The target is Rof, a bacterial transcriptional antiterminator.

Target sequence: MKSDYVPIACLLHEQFEYAVLKRAWLELVWRDEMGLELHGKVRPTDVYTQAGAEYLQGVTESDERVKIRLDLIGEARWGDSGEAFEGWDRPACRKPDSQD

Starting nanobody, numbered sequentially along the chain: QVQLVESGGGLVQPGGSLRLSCAASGSISSTNVRGWYRQAPGKQRELVAHITSDGSTYYADSVKGRFTISRDNAKNTVYLQMNSLKPEDTAVYYCNEGQQRRRGSLIIIRFSTDSWGQGTQVTVSS

Modelled complex:
Amino acid sequence: MKSDYVPIACLLHEQFEYAVLKRAWLELVWRDEMGLELHGKVRPTDVYTQAGAEYLQGVTESDERVKIRLDLIGEARWGDSGEAFEGWDRPACRKPDSQD
Amino acid sequence: QVQLVESGGGLVQPGGSLRLSCAASGSISSTNVRGWYRQAPGKQRELVAHITSDGSTYYADSVKGRFTISRDNAKNTVYLQMNSLKPEDTAVYYCNEGQQRRRGSLIIIRFSTDSWGQGTQVTVSS
């Protein structure tokens, strides 16, 4: 039986990395691994892989630290524009390389 | 305990409308969030919309602008008005109940994992 983590699309992953770089606030809806649904603004501080799953680390407006599994994020929007992330319906990323 | 009964589903053409109802019986004070989920064939059950006891609403991106959740406290009933329906809205729609809490600046919503209603089928077909 494989892990229950489902890799997200490359475009989504890149947008989370860009948010870290820009110190952007995101409006997120996600679930924790116990199934609780969480809503709020998060400023991502890191994106990393651990034990076969990918995570977003960040802080909330109330300075609480959060660790969010990327495949459990159901909605992400840029906090300043309200514009939604793109790529939610794409399969896991596979970047074309220079031809192989 | 609270019993939830979904109704109002049916067969509708693309672009059409349906209004789903979620009637609750039992203690109203045991719930402060009601939500609609749906499960399409071969897909996971997904959140569609929810409404708190004070009227705050949330919608999945896929239904924003087309669906409206509302409530009638006198009838202990929550409605989902579905407009501009698309074939991808075809699913069994389930009502569920839950609780909302704040944790700092975050909102936490917990729906029951084992008190699903029977659901109501919505089919959007040309």

Every structure here is modelled, and each effect on binding is a judgment drawn from a structure prediction model's view of the interface, not a measurement.

## Candidate 1

What does G104→L/S105→T/L106→A do in the nanobody's CDR3? The candidate is predicted to bind far worse, and the starting sequence remains the working design.

Originally, S105 hydrogen-bonds to the target's E61–S62 loop, while L106 nestles against the target's W30, G40 and T60. Alanine would leave much of that space empty, and the other mutations may crowd the loop. No reliable binding geometry emerges, so these explanations are inferences.

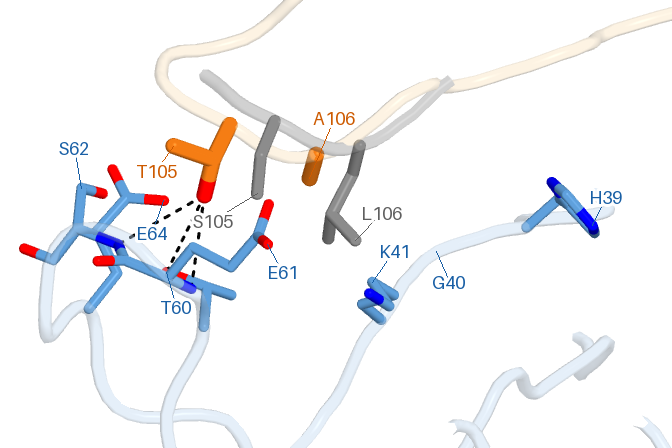
S105→T/L106→A near target G40, T60, E61 and S62, with old side chains gray, new ones orange and target residues blue. In every panel, a dashed line is a polar contact in that particular model; only those that persist from model to model count as bonds in the text.

## Candidate 2

How does N32→S/R101→W/I107→L/R110→K, in CDR1 and CDR3, compare? Predicted affinity is higher, and this becomes the working design.

Position 107 keeps its main-chain hydrogen bond with target H39, and K110 lies against target L36 as the arginine did. W101 now grazes L36, a nonpolar partner suited to its ring, while position 32 stays clear of Rof. These small differences do not reveal which mutation helps.

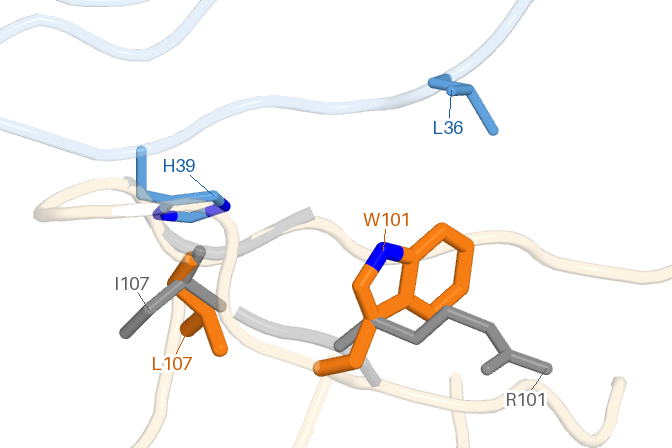
I107→L/R101→W beside target L36 and H39.

## Candidate 3

Does Y58→F/Y59→V in CDR2 matter? Predicted affinity is essentially unchanged, and the mutations are not kept.

F58 rests on target V29 and H39 just as tyrosine does, suggesting that the ring does the work here. V59 gives up only a glancing touch with target E75.

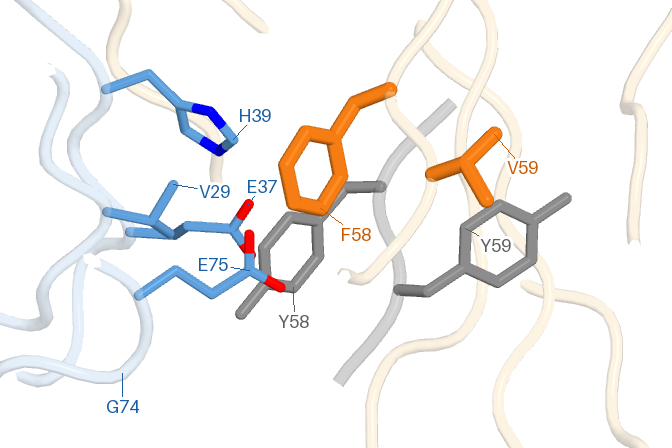
Y58→F/Y59→V near target V29, H39 and E75.

## Candidate 4

What follows from H50→R/W101→V/L107→Q/I109→N, across CDR2 and CDR3? The set is computed to be unfavorable and is dropped.

R50 turns a hydrogen bond with target E37 into a salt bridge, and N109 adds a hydrogen bond to the same glutamate. The main-chain bonds at 107 and 109 survive, while V101 loses the light touch on target L36. The contacts do not explain the decline, though new polar groups may cost more to strip of water than their bonds repay.

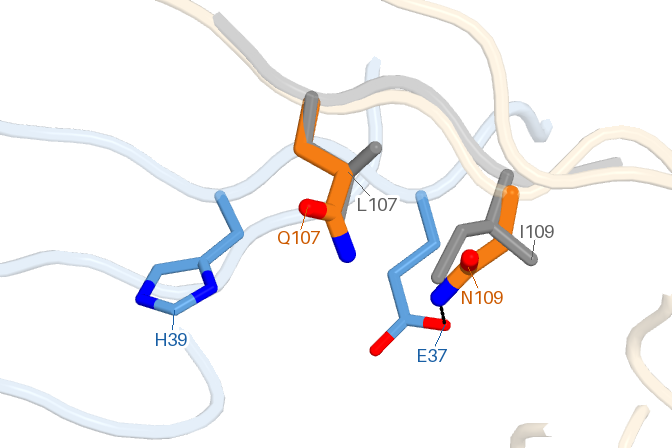
I109→N/L107→Q beside target E37 and H39.

## Candidate 5

How does CDR3 fare with R103→V/S105→G/L106→I/L107→V? It is predicted to bind worse, so the working design stands.

V103 cannot form arginine's salt bridge with target E64. G105 trades serine's bonds to the target's E61–S62 loop for a main-chain bond to E64. I106 still meets target W30 and T60, with L38 replacing G40, and V107 stays bonded to target H39. The lost polar contacts are a likely cost.

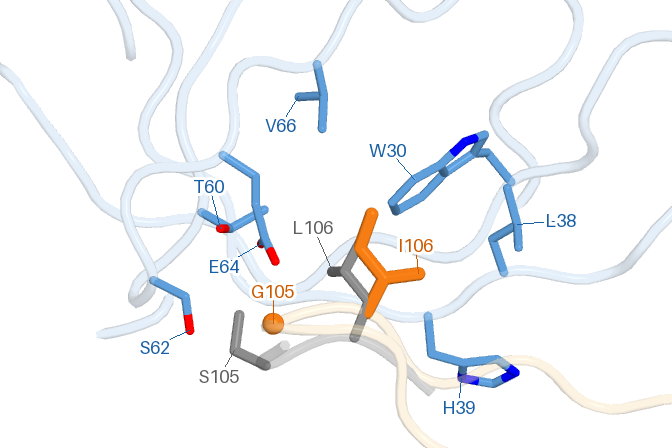
L106→I/S105→G among target W30, L38, T60, S62 and E64.

## Candidate 6

What about Y58→F/S105→G/L106→A/K110→R, in CDR2 and CDR3? Predicted affinity is much lower, and none of these mutations is retained.

The model cannot place this nanobody with confidence. F58, G105 and R110 have each appeared in well-defined complexes, so suspicion falls on A106, whose methyl group is probably too small to fill leucine's place against target W30, G40 and T60.

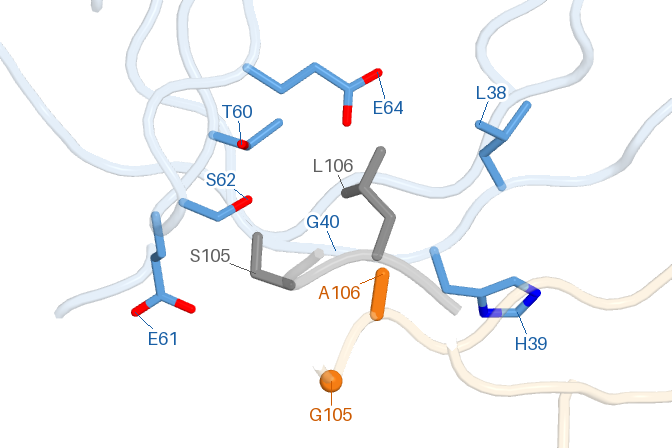
L106→A/S105→G overlaid on the working design's pose, near target G40, T60, E61 and S62.

## Candidate 7

What is the effect of T52→S/S53→R in CDR2? The pair is computed to be favorable and joins the working design.

Neither position makes a lasting contact with Rof, before or after. An effect on CDR2's shape, or a distant attraction between arginine and the acidic target, is possible, but the contacts offer no explanation.

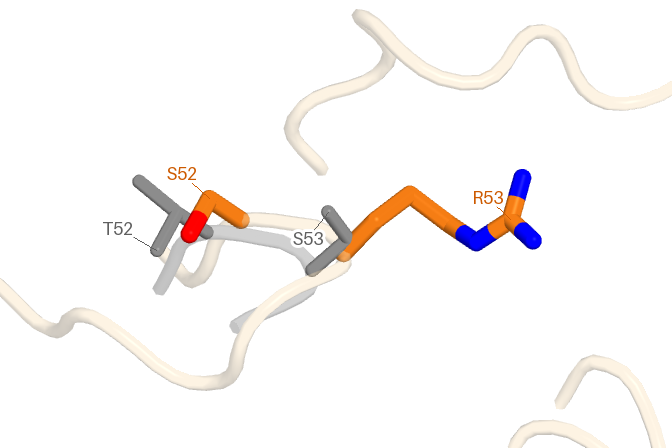
T52→S/S53→R, with no target residue near enough to show.

## Candidate 8

Where does Y58→N/G104→F/L106→F/I109→T, in CDR2 and CDR3, lead? The candidate is predicted to bind much worse and is set aside.

No dependable complex is found. N58 removes the ring that lies on target V29 and H39, and T109 puts a smaller, polar side chain beside target E37. Phenylalanine preserves the hydrophobic character of 106, but its rigid ring may fit poorly between target W30 and T60. F104 also adds bulk near target S62, so the blame cannot be assigned.

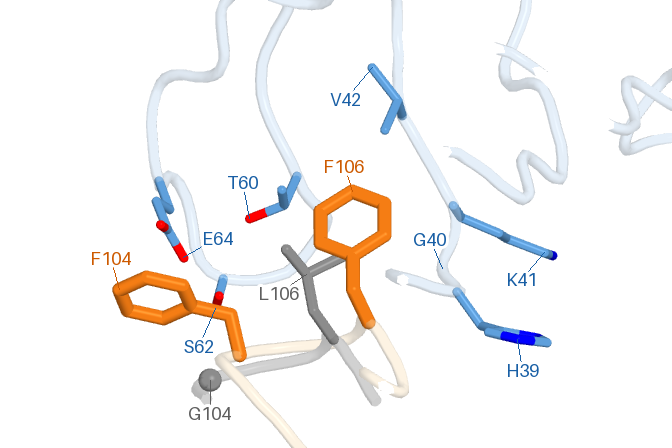
L106→F/G104→F placed on the working design's pose, near target G40, T60, S62 and E64.

## Candidate 9

How do the same two loops respond to Y58→G/R103→P/I108→Y/I109→D? Predicted affinity falls sharply, and the working design is unchanged.

The binding geometry is uncertain even with L106 intact. G58 loses the aromatic ring, and P103 cannot make a salt bridge with target E64. Y108 may be too large for isoleucine's seat on target L36 and L38, while D109 would bring negative charge next to target E37. Any of these could contribute.

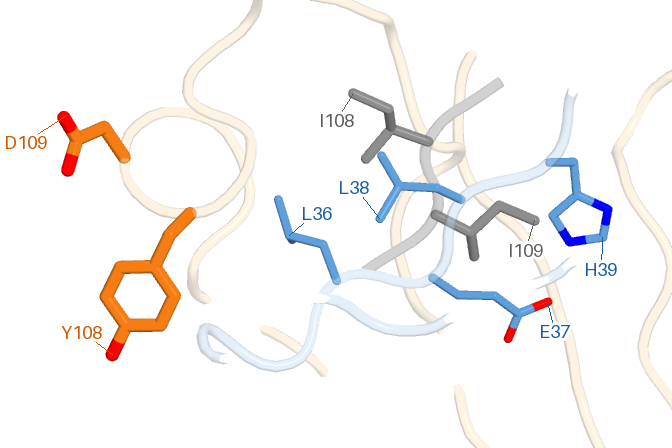
I108→Y/I109→D superimposed on the working design's pose, along target L36, E37, L38 and H39.

## Candidate 10

What happens with R103→G/S105→A/L107→K/I109→Y in CDR3? The combination is computed to be strongly unfavorable and is discarded.

G103 loses the salt bridge to target E64, and A105 touches target E61 without serine's hydrogen bonds. K107 and Y109 no longer bond through their main chains to target H39 and E37, suggesting that CDR3 has slipped off the target's strand. Elsewhere, binder Y58 and D61 gain bonds to target E75 and R77, respectively, while binder K64 loses its salt bridge to E75. The gains apparently cannot compensate.

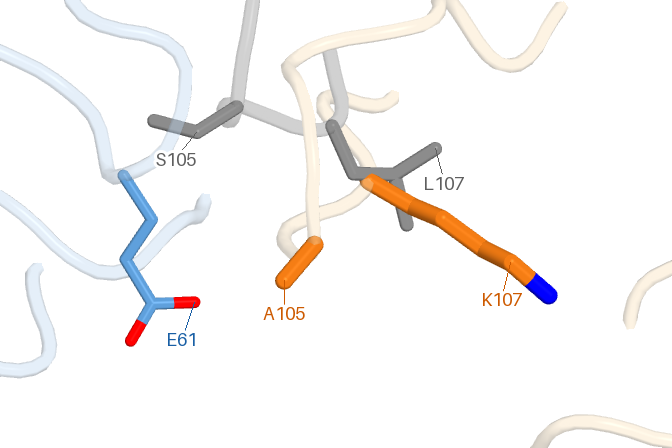
S105→A/L107→K with target E61, the earlier binder overlaid on the new pose.

## Candidate 11

How does Y58→W/S105→T/K110→Q, in CDR2 and CDR3, turn out? Predicted affinity is lower, and the mutations are left behind.

W58 still covers target V29 and H39 and adds a hydrogen bond to target E75, and Q110 still lies on target L36. T105 touches target E61 and S62 but no longer hydrogen-bonds to them, the clearest loss. Threonine has a hydroxyl too, but its extra methyl may prevent the alignment that serine achieves.

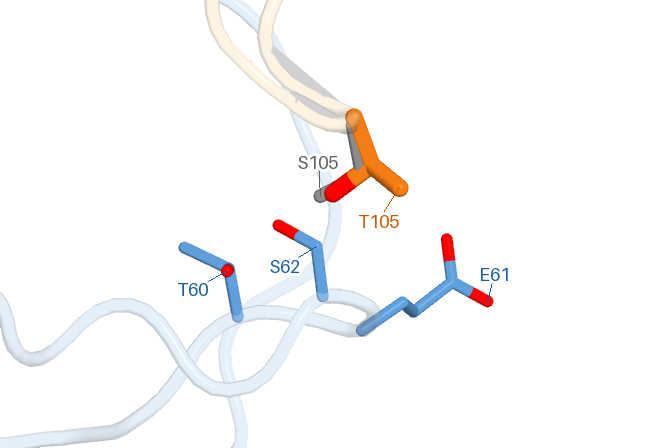
S105→T beside target T60, E61 and S62.

## Candidate 12

What comes of D54→E/F111→W/S112→N, in CDR2 and CDR3? The candidate is predicted to bind better, and all three mutations are carried forward.

F111 has no persistent contact with Rof, whereas W111 hydrogen-bonds to target E37, as its ring NH allows. Positions 54 and 112 remain out of contact. Binder Y58 also gains a hydrogen bond to target E75, and binder D61 a salt bridge to target R77. W111 is a plausible contributor, though it is not tested alone.

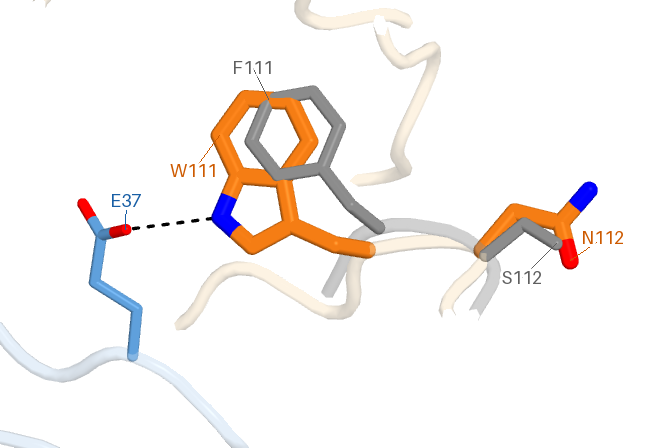
F111→W/S112→N with target E37.

## Candidate 13

What does R103→Y/S105→K/L106→A mean for CDR3? Predicted affinity is far lower, so the working design holds.

The model settles on no trustworthy arrangement, as with the earlier A106 candidates. Besides shrinking the leucine, this set removes the charge that pairs with target E64 and the hydroxyl that bonds to the target's E61–S62 loop. Lysine might seem suited to that acidic neighborhood, but it does not rescue the combination.

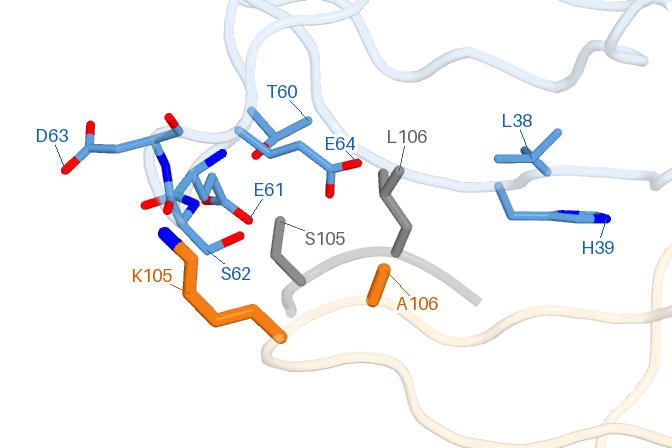
S105→K/L106→A overlaid on the working design's pose, near target T60, E61, S62 and E64.

## Candidate 14

And G104→N/L106→T/L107→Y/I109→D, also in CDR3? These mutations are computed to be highly unfavorable and are not adopted.

Without a credible complex, the reasons must be inferred. T106 is shorter and more polar than the leucine that reaches target W30, and D109 again risks repulsion from target E37. What N104 and Y107 do cannot be separated from those effects.

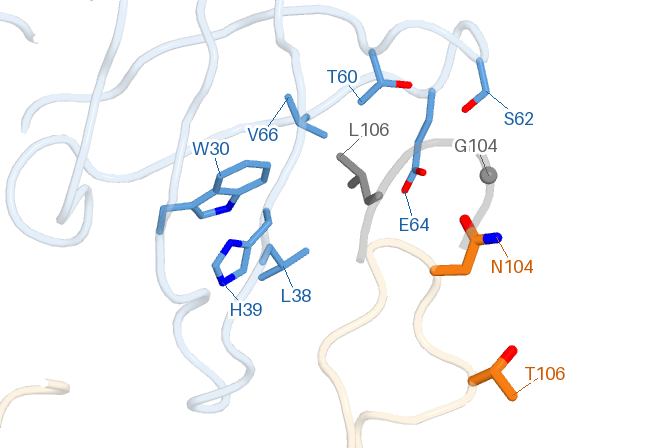
L106→T/G104→N placed on the working design's pose, near target W30, T60, S62 and E64.

## Candidate 15

How does H50→T/R103→K/L106→S/L107→S, spanning CDR2 and CDR3, perform? It is predicted to bind far worse and goes no further.

Its position on Rof is unresolved. K103 preserves the positive charge, but T50 may be too short to reach target E37 as histidine does. S106 offers a small polar group where leucine meets target W30, G40 and T60, fitting the pattern that this site needs hydrophobic bulk.

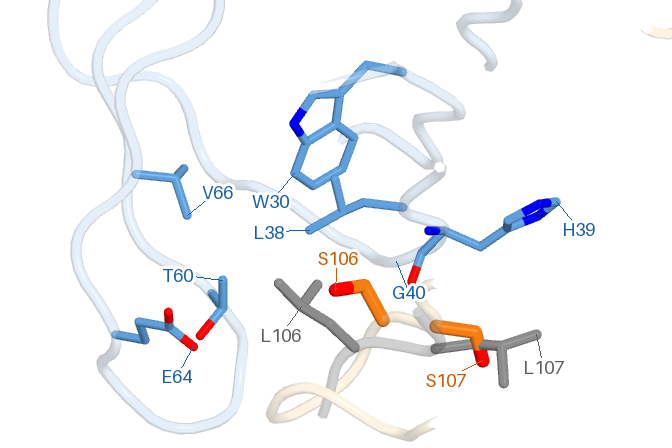
L106→S/L107→S superimposed on the working design's pose, near target W30, H39, G40 and T60.

## Candidate 16

What results from Y58→W/G104→R/S105→G/L107→I in CDR2 and CDR3? Predicted affinity drops, and the working design stays.

W58 reproduces tyrosine's contacts with target V29, H39 and E75, and I107 keeps the main-chain bond to H39. R104 gains a bond to target S62 through its backbone, but G105 loses serine's whole network with target E61 and S62. That loss seems the likeliest cause.

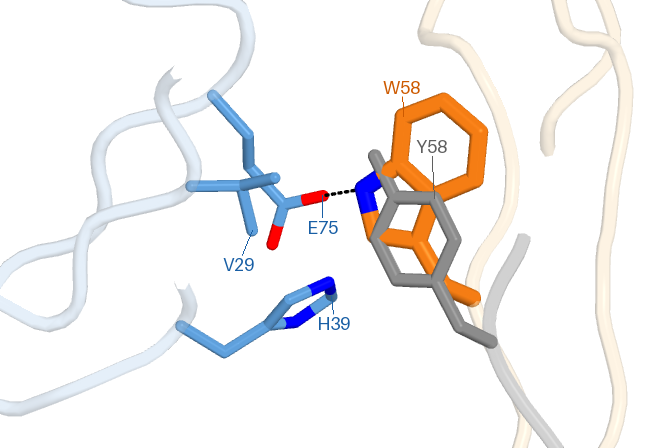
Y58→W beside target V29, H39 and E75.

## Candidate 17

What difference does T31→N/Y59→T make in CDR1 and CDR2? Predicted affinity is higher, making this the working design.

Position 31 stays away from Rof, and T59 loses tyrosine's faint contact with target E75. Elsewhere, binder R103 now lies against target E64 in addition to forming their salt bridge. The benefit may be indirect, since neither new side chain explains it.

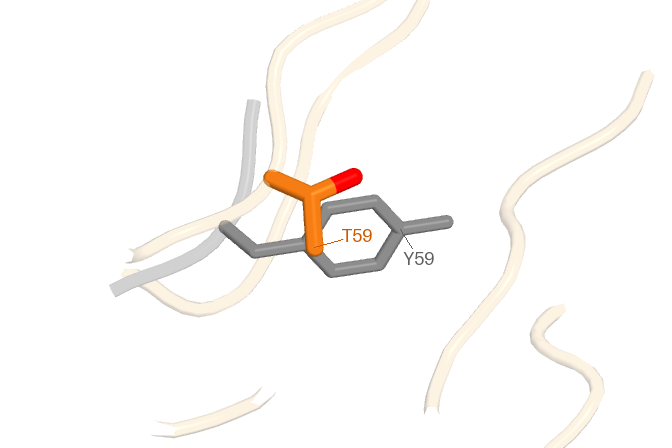
Y59→T, with no target residue close enough to appear.

## Candidate 18

How does Y58→R/G104→L/S105→D/I108→V in CDR2 and CDR3 compare? The set is computed to be very unfavorable and is not kept.

R58 bonds to target H39 and forms a salt bridge with target E75, but leaves target V29. L104 rests on target S62. D105 keeps hydrogen bonds to S62 yet sets its negative charge beside target E61, and the shorter V108 touches target L36 without reaching L38. Binder H50 also loses its bonds to target E37 and H39, and R103 lies less snugly on target E64. Repulsion and poorer packing probably outweigh the new contacts.

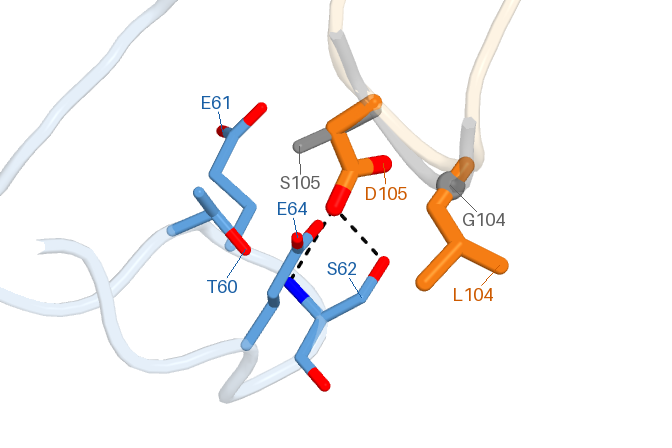
S105→D/G104→L beside target T60, E61, S62 and E64.

## Candidate 19

What does Y58→I/R103→G/L107→Y/I108→V do in those loops? The candidate is predicted to bind much worse, leaving the working design as it is.

I58 keeps target H39 but loses V29 and E75, suggesting that hydrophobicity alone cannot replace the ring. G103 forfeits the salt bridge with target E64. Y107 retains the main-chain bond to H39 without leucine's close packing, and V108 again falls short of target L38. The losses are spread across the interface.

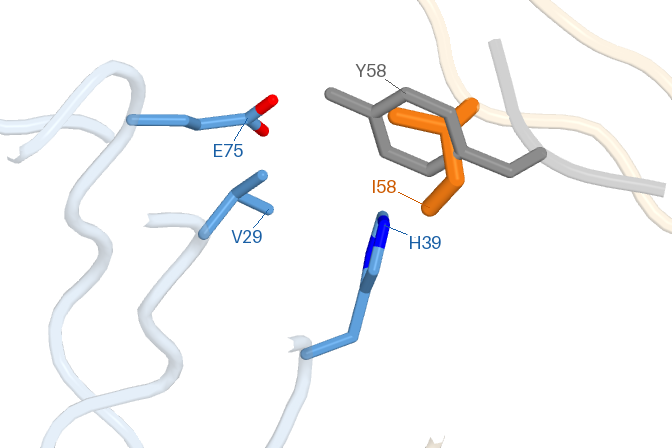
Y58→I near target V29, H39 and E75.

## The resulting design

The best design overall is candidate 17, which combines the mutations of candidates 2, 7, 12 and 17. Its interface is modelled with confidence, and its predicted affinity is far higher than that of the starting nanobody.

Final sequence: QVQLVESGGGLVQPGGSLRLSCAASGSISSNSVRGWYRQAPGKQRELVAHISREGSTYTADSVKGRFTISRDNAKNTVYLQMNSLKPEDTAVYYCNEGQQWRRGSLLIIKWNTDSWGQGTQVTVSS

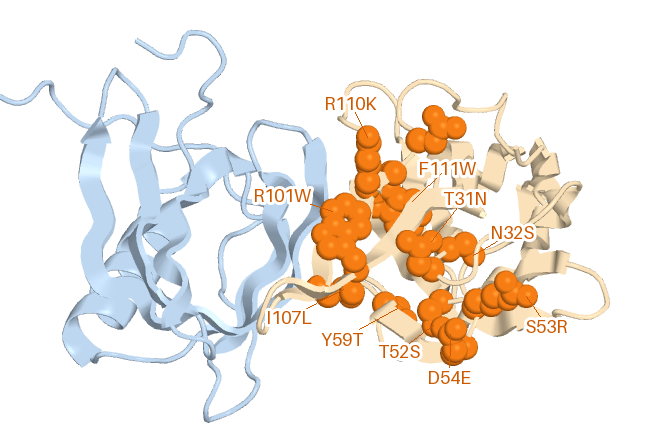
The whole final complex, with Rof pale blue, the nanobody pale orange and side chains that differ from the start as orange spheres.

## What Rof wants from a binder

The predictions favor a CDR3 that runs along the target's L36–H39 strand, with binder positions 107 and 109 bonding through their main chains to H39 and E37. Leucine or isoleucine suits 107, and isoleucine suits 109. Between them, I108 spans target L36 and L38. Binder L106 appears central, supplying hydrophobic bulk against target W30, G40 and T60: of its replacements, only isoleucine appears in a well-defined complex.

The favored polar contacts are binder S105 with the target's E61–S62 loop, binder R103 with target E64, and hydrogen-bond donors at binder Y37, H50 and W111 around target E37. Binder position 58 is best served by an aromatic ring over target V29 and H39, with tyrosine also bonding to E75. Binder W101 and K110 cover target L36, and framework D61 pairs with target R77.

The predictions argue against small or polar residues at binder position 106, replacing S105 or R103, shortening I108, removing the ring at 58, and placing acids at 105 or 109 beside the target's glutamates. Because mutations always come in groups, these are patterns rather than isolated effects. The predicted gains all leave the core contacts intact and mostly change residues at or beyond the edge of the interface.